A protein surface made of short strands and polar loops poses an awkward chemical problem. Its amides, hydroxyls and charges are already well served by water, so a binder must replace the hydrogen bonds it displaces while finding nonpolar surface to bury. The target here was such a surface, on a polyhydroxyalkanoic acid system protein from Pontibacter, and the binder was a nanobody. All structures and binding effects described here were computed, and none was measured.

Target sequence, possibly one domain of the protein: MSKRALYTGVTPEAYNELKSKLQTYGMNLQGNSGRINEKGVNASFNYNPEAKSLEISDLSVGFPASMMISAESLMQRMSEMITKYGGRAEG

Starting nanobody: QVKLQQSGGGLVQPGGSLRLSCAASESIRNLVAMGWYRQAPGNQRELVATISSSGLLLYADSVKGRFTISRDNAKNTVYLQMNNLEPGDTAVYYCNLILLPRGFEYEYYWGQGTQVTVSS

Residues are numbered sequentially along each chain, not by an antibody scheme. Edits were always to the binder, and each mutant was made from, and compared with, the best design so far.

The first edit was V32->N in CDR1. The valine packed against target N48 and hydrogen-bonded through its backbone to target N46. The edit seemed to diminish predicted affinity sharply, and no reliable complex emerged. Asparagine probably replaced the branched, nonpolar valine poorly, even among polar neighbours.

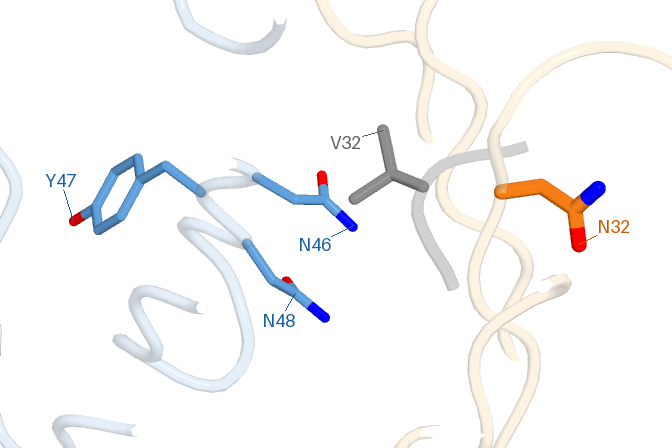
V32->N overlaid on the earlier pose near target N46, Y47 and N48, with the old side chain gray, the new one orange and target residues blue. Only one of the repeated predictions is pictured each time, with dashes for its possible hydrogen bonds; some don't hold up in repeat predictions, and the text doesn't count them.

L58->M changed a CDR2 leucine that rested on target L6 and T8. The prediction was much weaker binding, with no dependable pose. Both residues are hydrophobic, so the leucine's branched shape may have mattered.

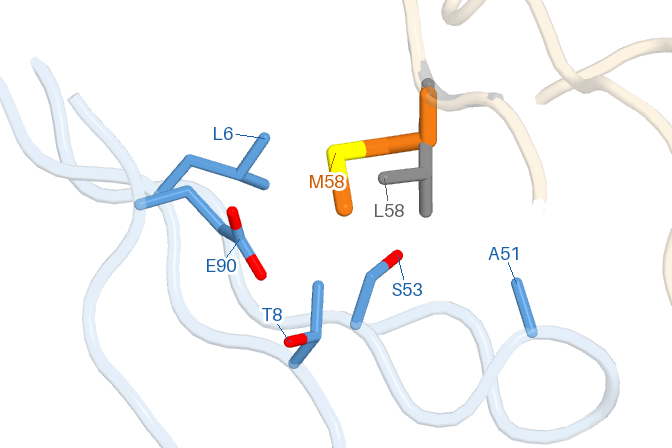
L58->M overlaid on the earlier pose near target L6, T8 and A51.

V32->T, S53->T and G103->N came together. V32 lay against target N46 and N48, binder S53 grazed N46, and G103 shared a backbone hydrogen bond with target N32. The set pushed predicted binding far downward and left the pose uncertain. Added polarity at position 32 or loss of the flexible glycine could have been responsible.

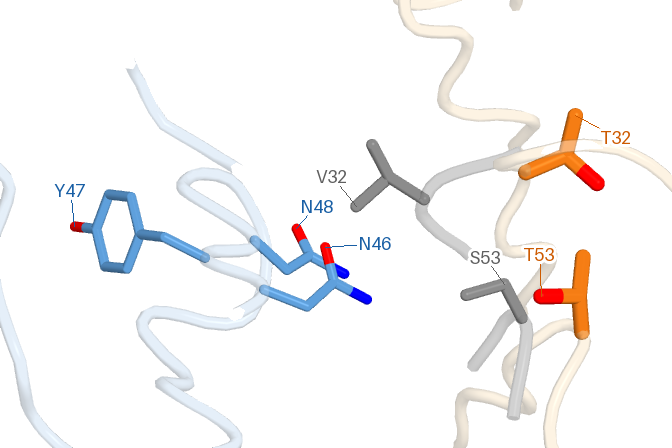
V32->T and S53->T overlaid on the earlier pose near target N46, Y47 and N48.

G103->L, F104->I and Y106->H altered CDR3. G103 and, lightly, F104 met target N32, while Y106 packed on target N32, Y47 and P49 and hydrogen-bonded to the Y47 backbone. This mutant was expected to bind far less readily and could not be placed reliably. As in the previous mutant, G103 had gained a side chain, but neither isolated that change.

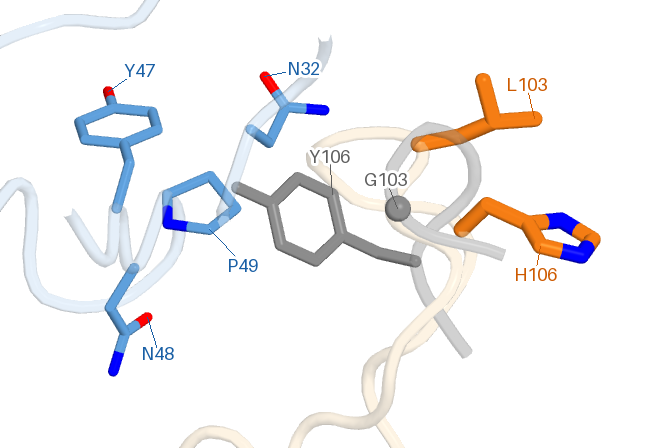
Y106->H and G103->L overlaid on the earlier pose near target N32, Y47, N48 and P49.

Y106->Q alone replaced the ring that lay across target N32, Y47 and P49. It seemed to enhance predicted affinity and was carried forward. The glutamine kept the bond to the Y47 backbone, still packed on N32, and added hydrogen bonds to the N32 backbone and target S33. A flexible amide, able both to donate and to accept, probably suited these polar groups better than a ring did. Elsewhere, binder Y108 gained a hydrogen bond to target N32, I98 settled against target N48, and V32 traded its earlier contacts for packing on target N46.

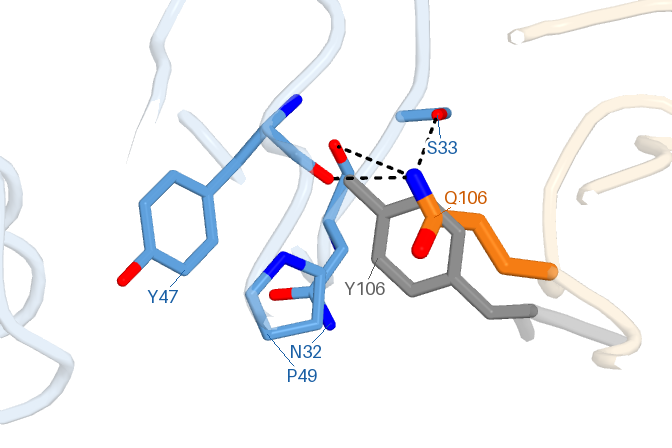
Y106->Q near target N32, S33, Y47 and P49, with the old binder overlaid on the new pose.

S52->T, S53->Y and L56->F reshaped CDR2. S52 hydrogen-bonded to target E55, binder S53 had no steady partner, and L56 packed on target L6 and E55. The prediction was stronger binding, and all three were kept. T52 retained the hydrogen bond and reached L6, Y53 packed on target N46 and bonded through its backbone to E55, and F56 spread across target R4, A5, L6 and E55. Binder S54 also gained backbone hydrogen bonds to R4 and E55. Broader packing around retained polar contacts was a plausible cause, though no single edit could be credited.

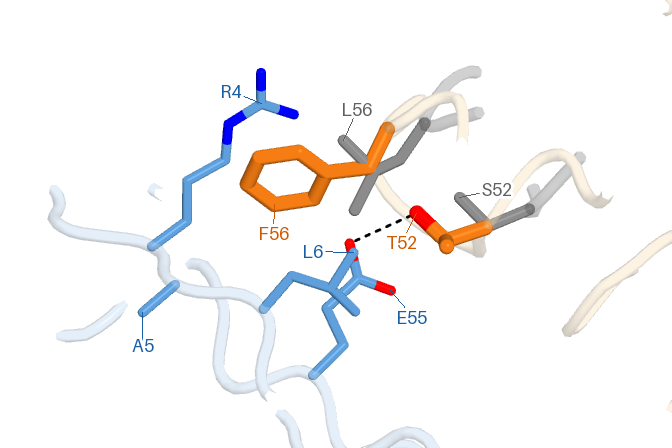
L56->F and S52->T near target R4, A5, L6 and E55.

F104->Y added a hydroxyl to a CDR3 ring that only brushed target S33. It moved predicted binding essentially nowhere and was not kept. The tyrosine touched S33 just as lightly, so its hydroxyl apparently found little to do.

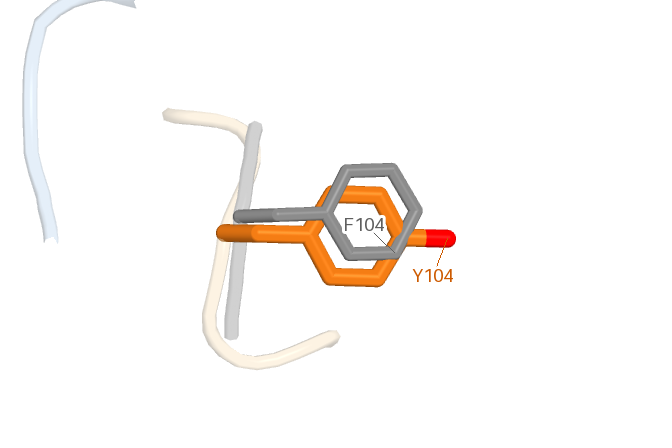
F104->Y, with no target residue close enough to be drawn.

The next mutant combined T50->I, Y53->D and Y108->D. T50 skimmed target N48, Y53 met target N46 and E55, and Y108 packed on target P49 and hydrogen-bonded to target N32. It was predicted to bind far less readily, with no trustworthy pose. Two rings had become carboxylates facing a surface that already carried E50 and E55, so repulsion and lost packing were both possible.

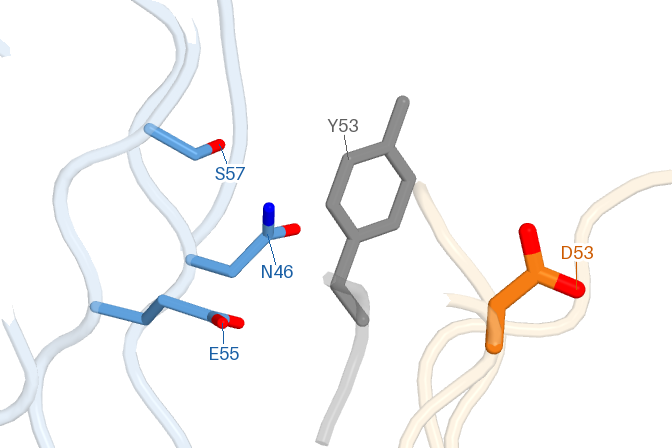
Y53->D overlaid on the earlier pose near target N46, E55 and S57.

R29->P changed a CDR1 residue with no steady target contact. It seemed to leave predicted affinity intact and was not adopted. The proline also stayed clear of the target, which probably explained the tolerance.

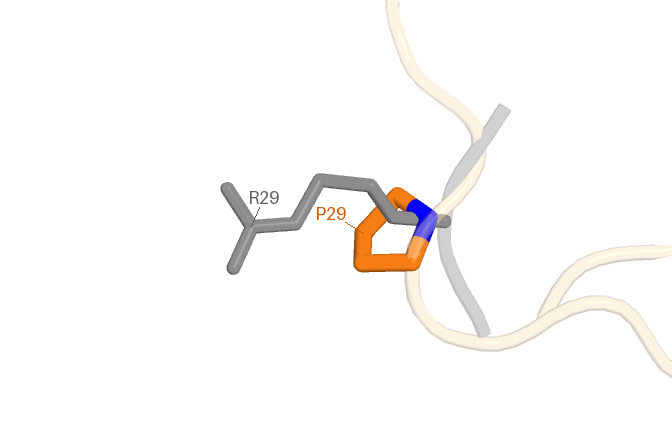
R29->P, with no target residue close enough to be drawn.

V32->N was tried again, now that the valine packed on target N46. The prediction was a large loss of binding. The asparagine only grazed target S33 and N46. Binder F104 gained some packing, but Q106 and Y108 lost their hydrogen bonds to target N32. The valine may therefore have helped to position CDR3 as well as touching the target.

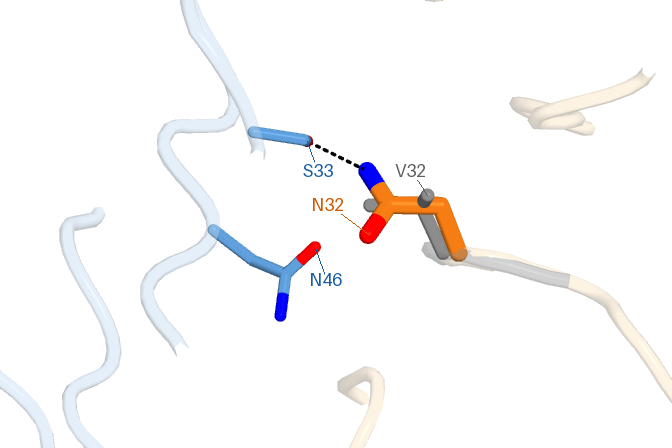
V32->N near target S33 and N46.

S54->V replaced a CDR2 serine that hydrogen-bonded to target R4 and E55 through both backbone and side chain. This drove predicted binding steeply downward. The valine packed on E55 but kept only the backbone bond to R4, and binder Y53 lost its contacts. Nonpolar packing was apparently a poor substitute for a hydroxyl between two charged residues.

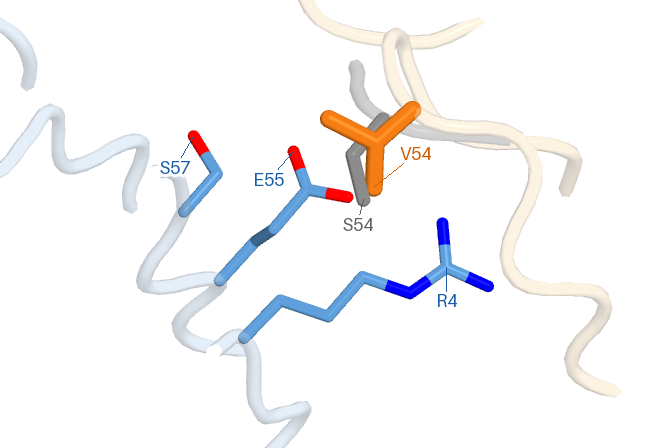
S54->V near target R4, E55 and S57.

G55->A, F56->W and I98->F each added bulk. Binder G55 lay lightly against target R4 and E55, F56 covered target R4 through L6 and E55, and I98 packed on target N48. The mutant was expected to bind much less readily, and its placement was uncertain. Crowding was a reasonable guess, but it could not be assigned to one position.

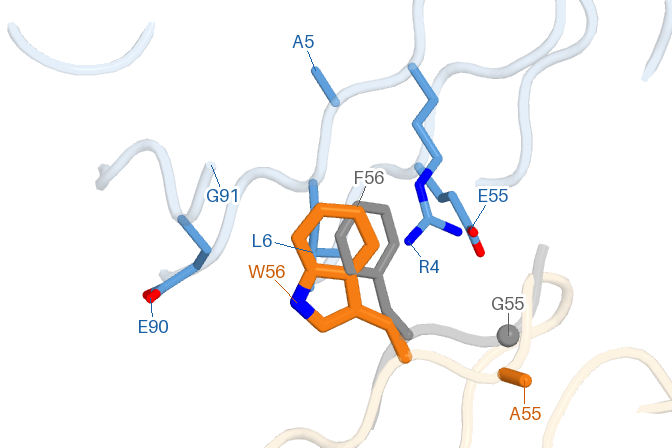
F56->W and G55->A near target R4, A5, L6 and E55.

T52->H replaced the threonine that packed on target L6 and hydrogen-bonded to target E55. It seemed to diminish predicted affinity greatly, leaving no convincing pose. Serine and threonine had both reached E55, so the imidazole was probably too large or wrongly oriented for that role.

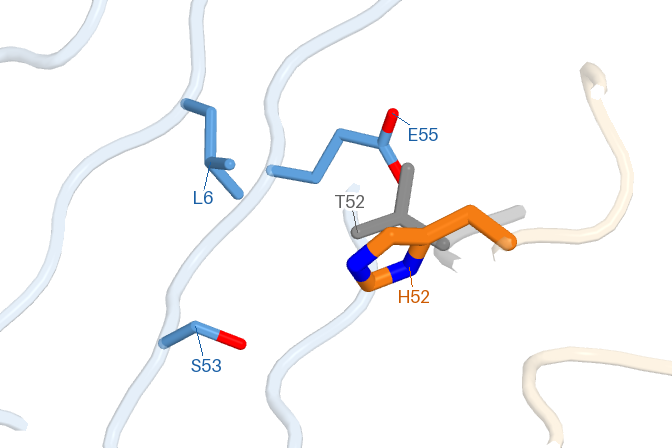
T52->H overlaid on the earlier pose near target L6, S53 and E55.

Q106->P removed the amide that bonded to target S33 and the backbones of target N32 and Y47. The prediction was far weaker binding, without a settled pose. Proline cannot supply those hydrogen bonds, and its ring may also have distorted CDR3.

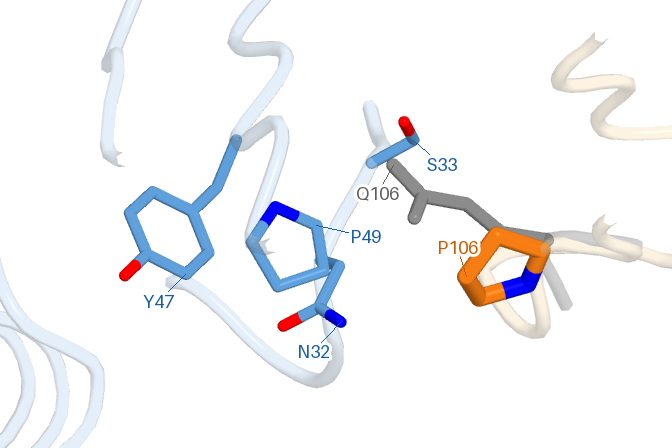
Q106->P overlaid on the earlier pose near target N32, S33, Y47 and P49.

Y53->G, P101->L and F104->Y were made together. Y53 touched target N46 and E55, P101 had no steady contact, and F104 brushed target S33. The combination pushed predicted binding upward and was carried forward. G53 only grazed E55 and L101 found no steady partner, but Y104 now packed on target S33 and G34. Binder T52 shifted its packing from target L6 to E55, and Y108 lost its hydrogen bond. Because F104->Y alone had been neutral, the other edits may have let the loops settle differently, although the contacts did not fully explain the gain.

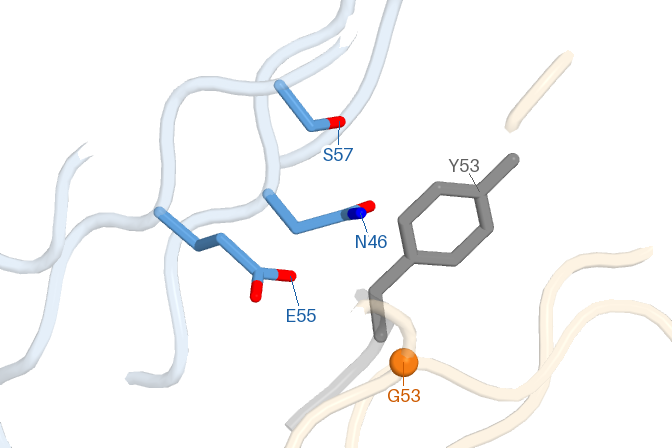
Y53->G near target N46, E55 and S57.

N96->Y enlarged a residue at the base of CDR3 that made only slight contact with target E50. This mutant was predicted to bind far less readily. The tyrosine gained a hydrogen bond to target N48, but framework Y37 lost both its packing on E50 and its bond to the backbone of target A51. The new ring had probably disturbed a more valuable interaction.

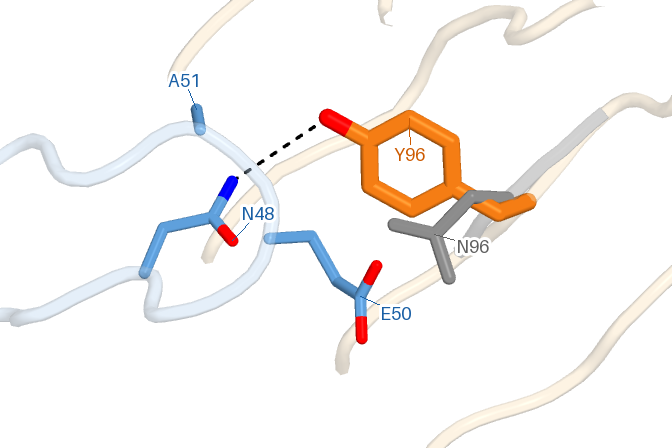
N96->Y near target N48, E50 and A51.

The best design overall carried S52->T, S53->G, L56->F, P101->L, F104->Y and Y106->Q. It was predicted to bind far better than the starting nanobody, with a confidently modelled interface.

Its sequence was: QVKLQQSGGGLVQPGGSLRLSCAASESIRNLVAMGWYRQAPGNQRELVATITGSGFLLYADSVKGRFTISRDNAKNTVYLQMNNLEPGDTAVYYCNLILLLRGYEQEYYWGQGTQVTVSS

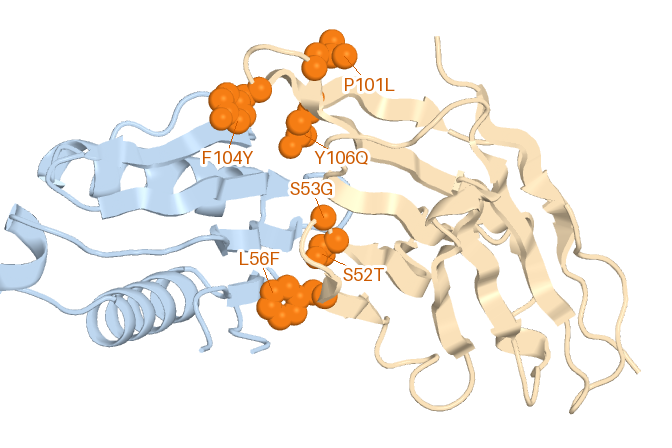
The final complex, with the target pale blue, the binder pale orange and side chains that differ from the start shown as orange spheres.

The predictions favored three regions of contact. Around target R4, L6 and E55, they favored small hydroxyl side chains at binder positions 52 and 54, with phenylalanine at 56 and leucine at 58 alongside. Around target N32, S33 and Y47, they favored glutamine at 106 to pair with exposed polar groups, flanked by packing from L100, Y104 and Y108. Around target E50 and A51, the framework held on through Y37, L47, W110 and a salt bridge from R45. Between these regions, nonpolar V32 and I98 rested on target N46 and N48.

The predictions disfavored asparagine at binder position 32, histidine at 52, valine at 54, methionine at 58, tyrosine at 96 and proline at 106. Added negative charge, bulk at 55, 56 or 98, and replacement of G103 were also suspect, though tested only in combinations. In the models, this target preferred well-placed hydrogen bonds bordered by closely fitted nonpolar side chains.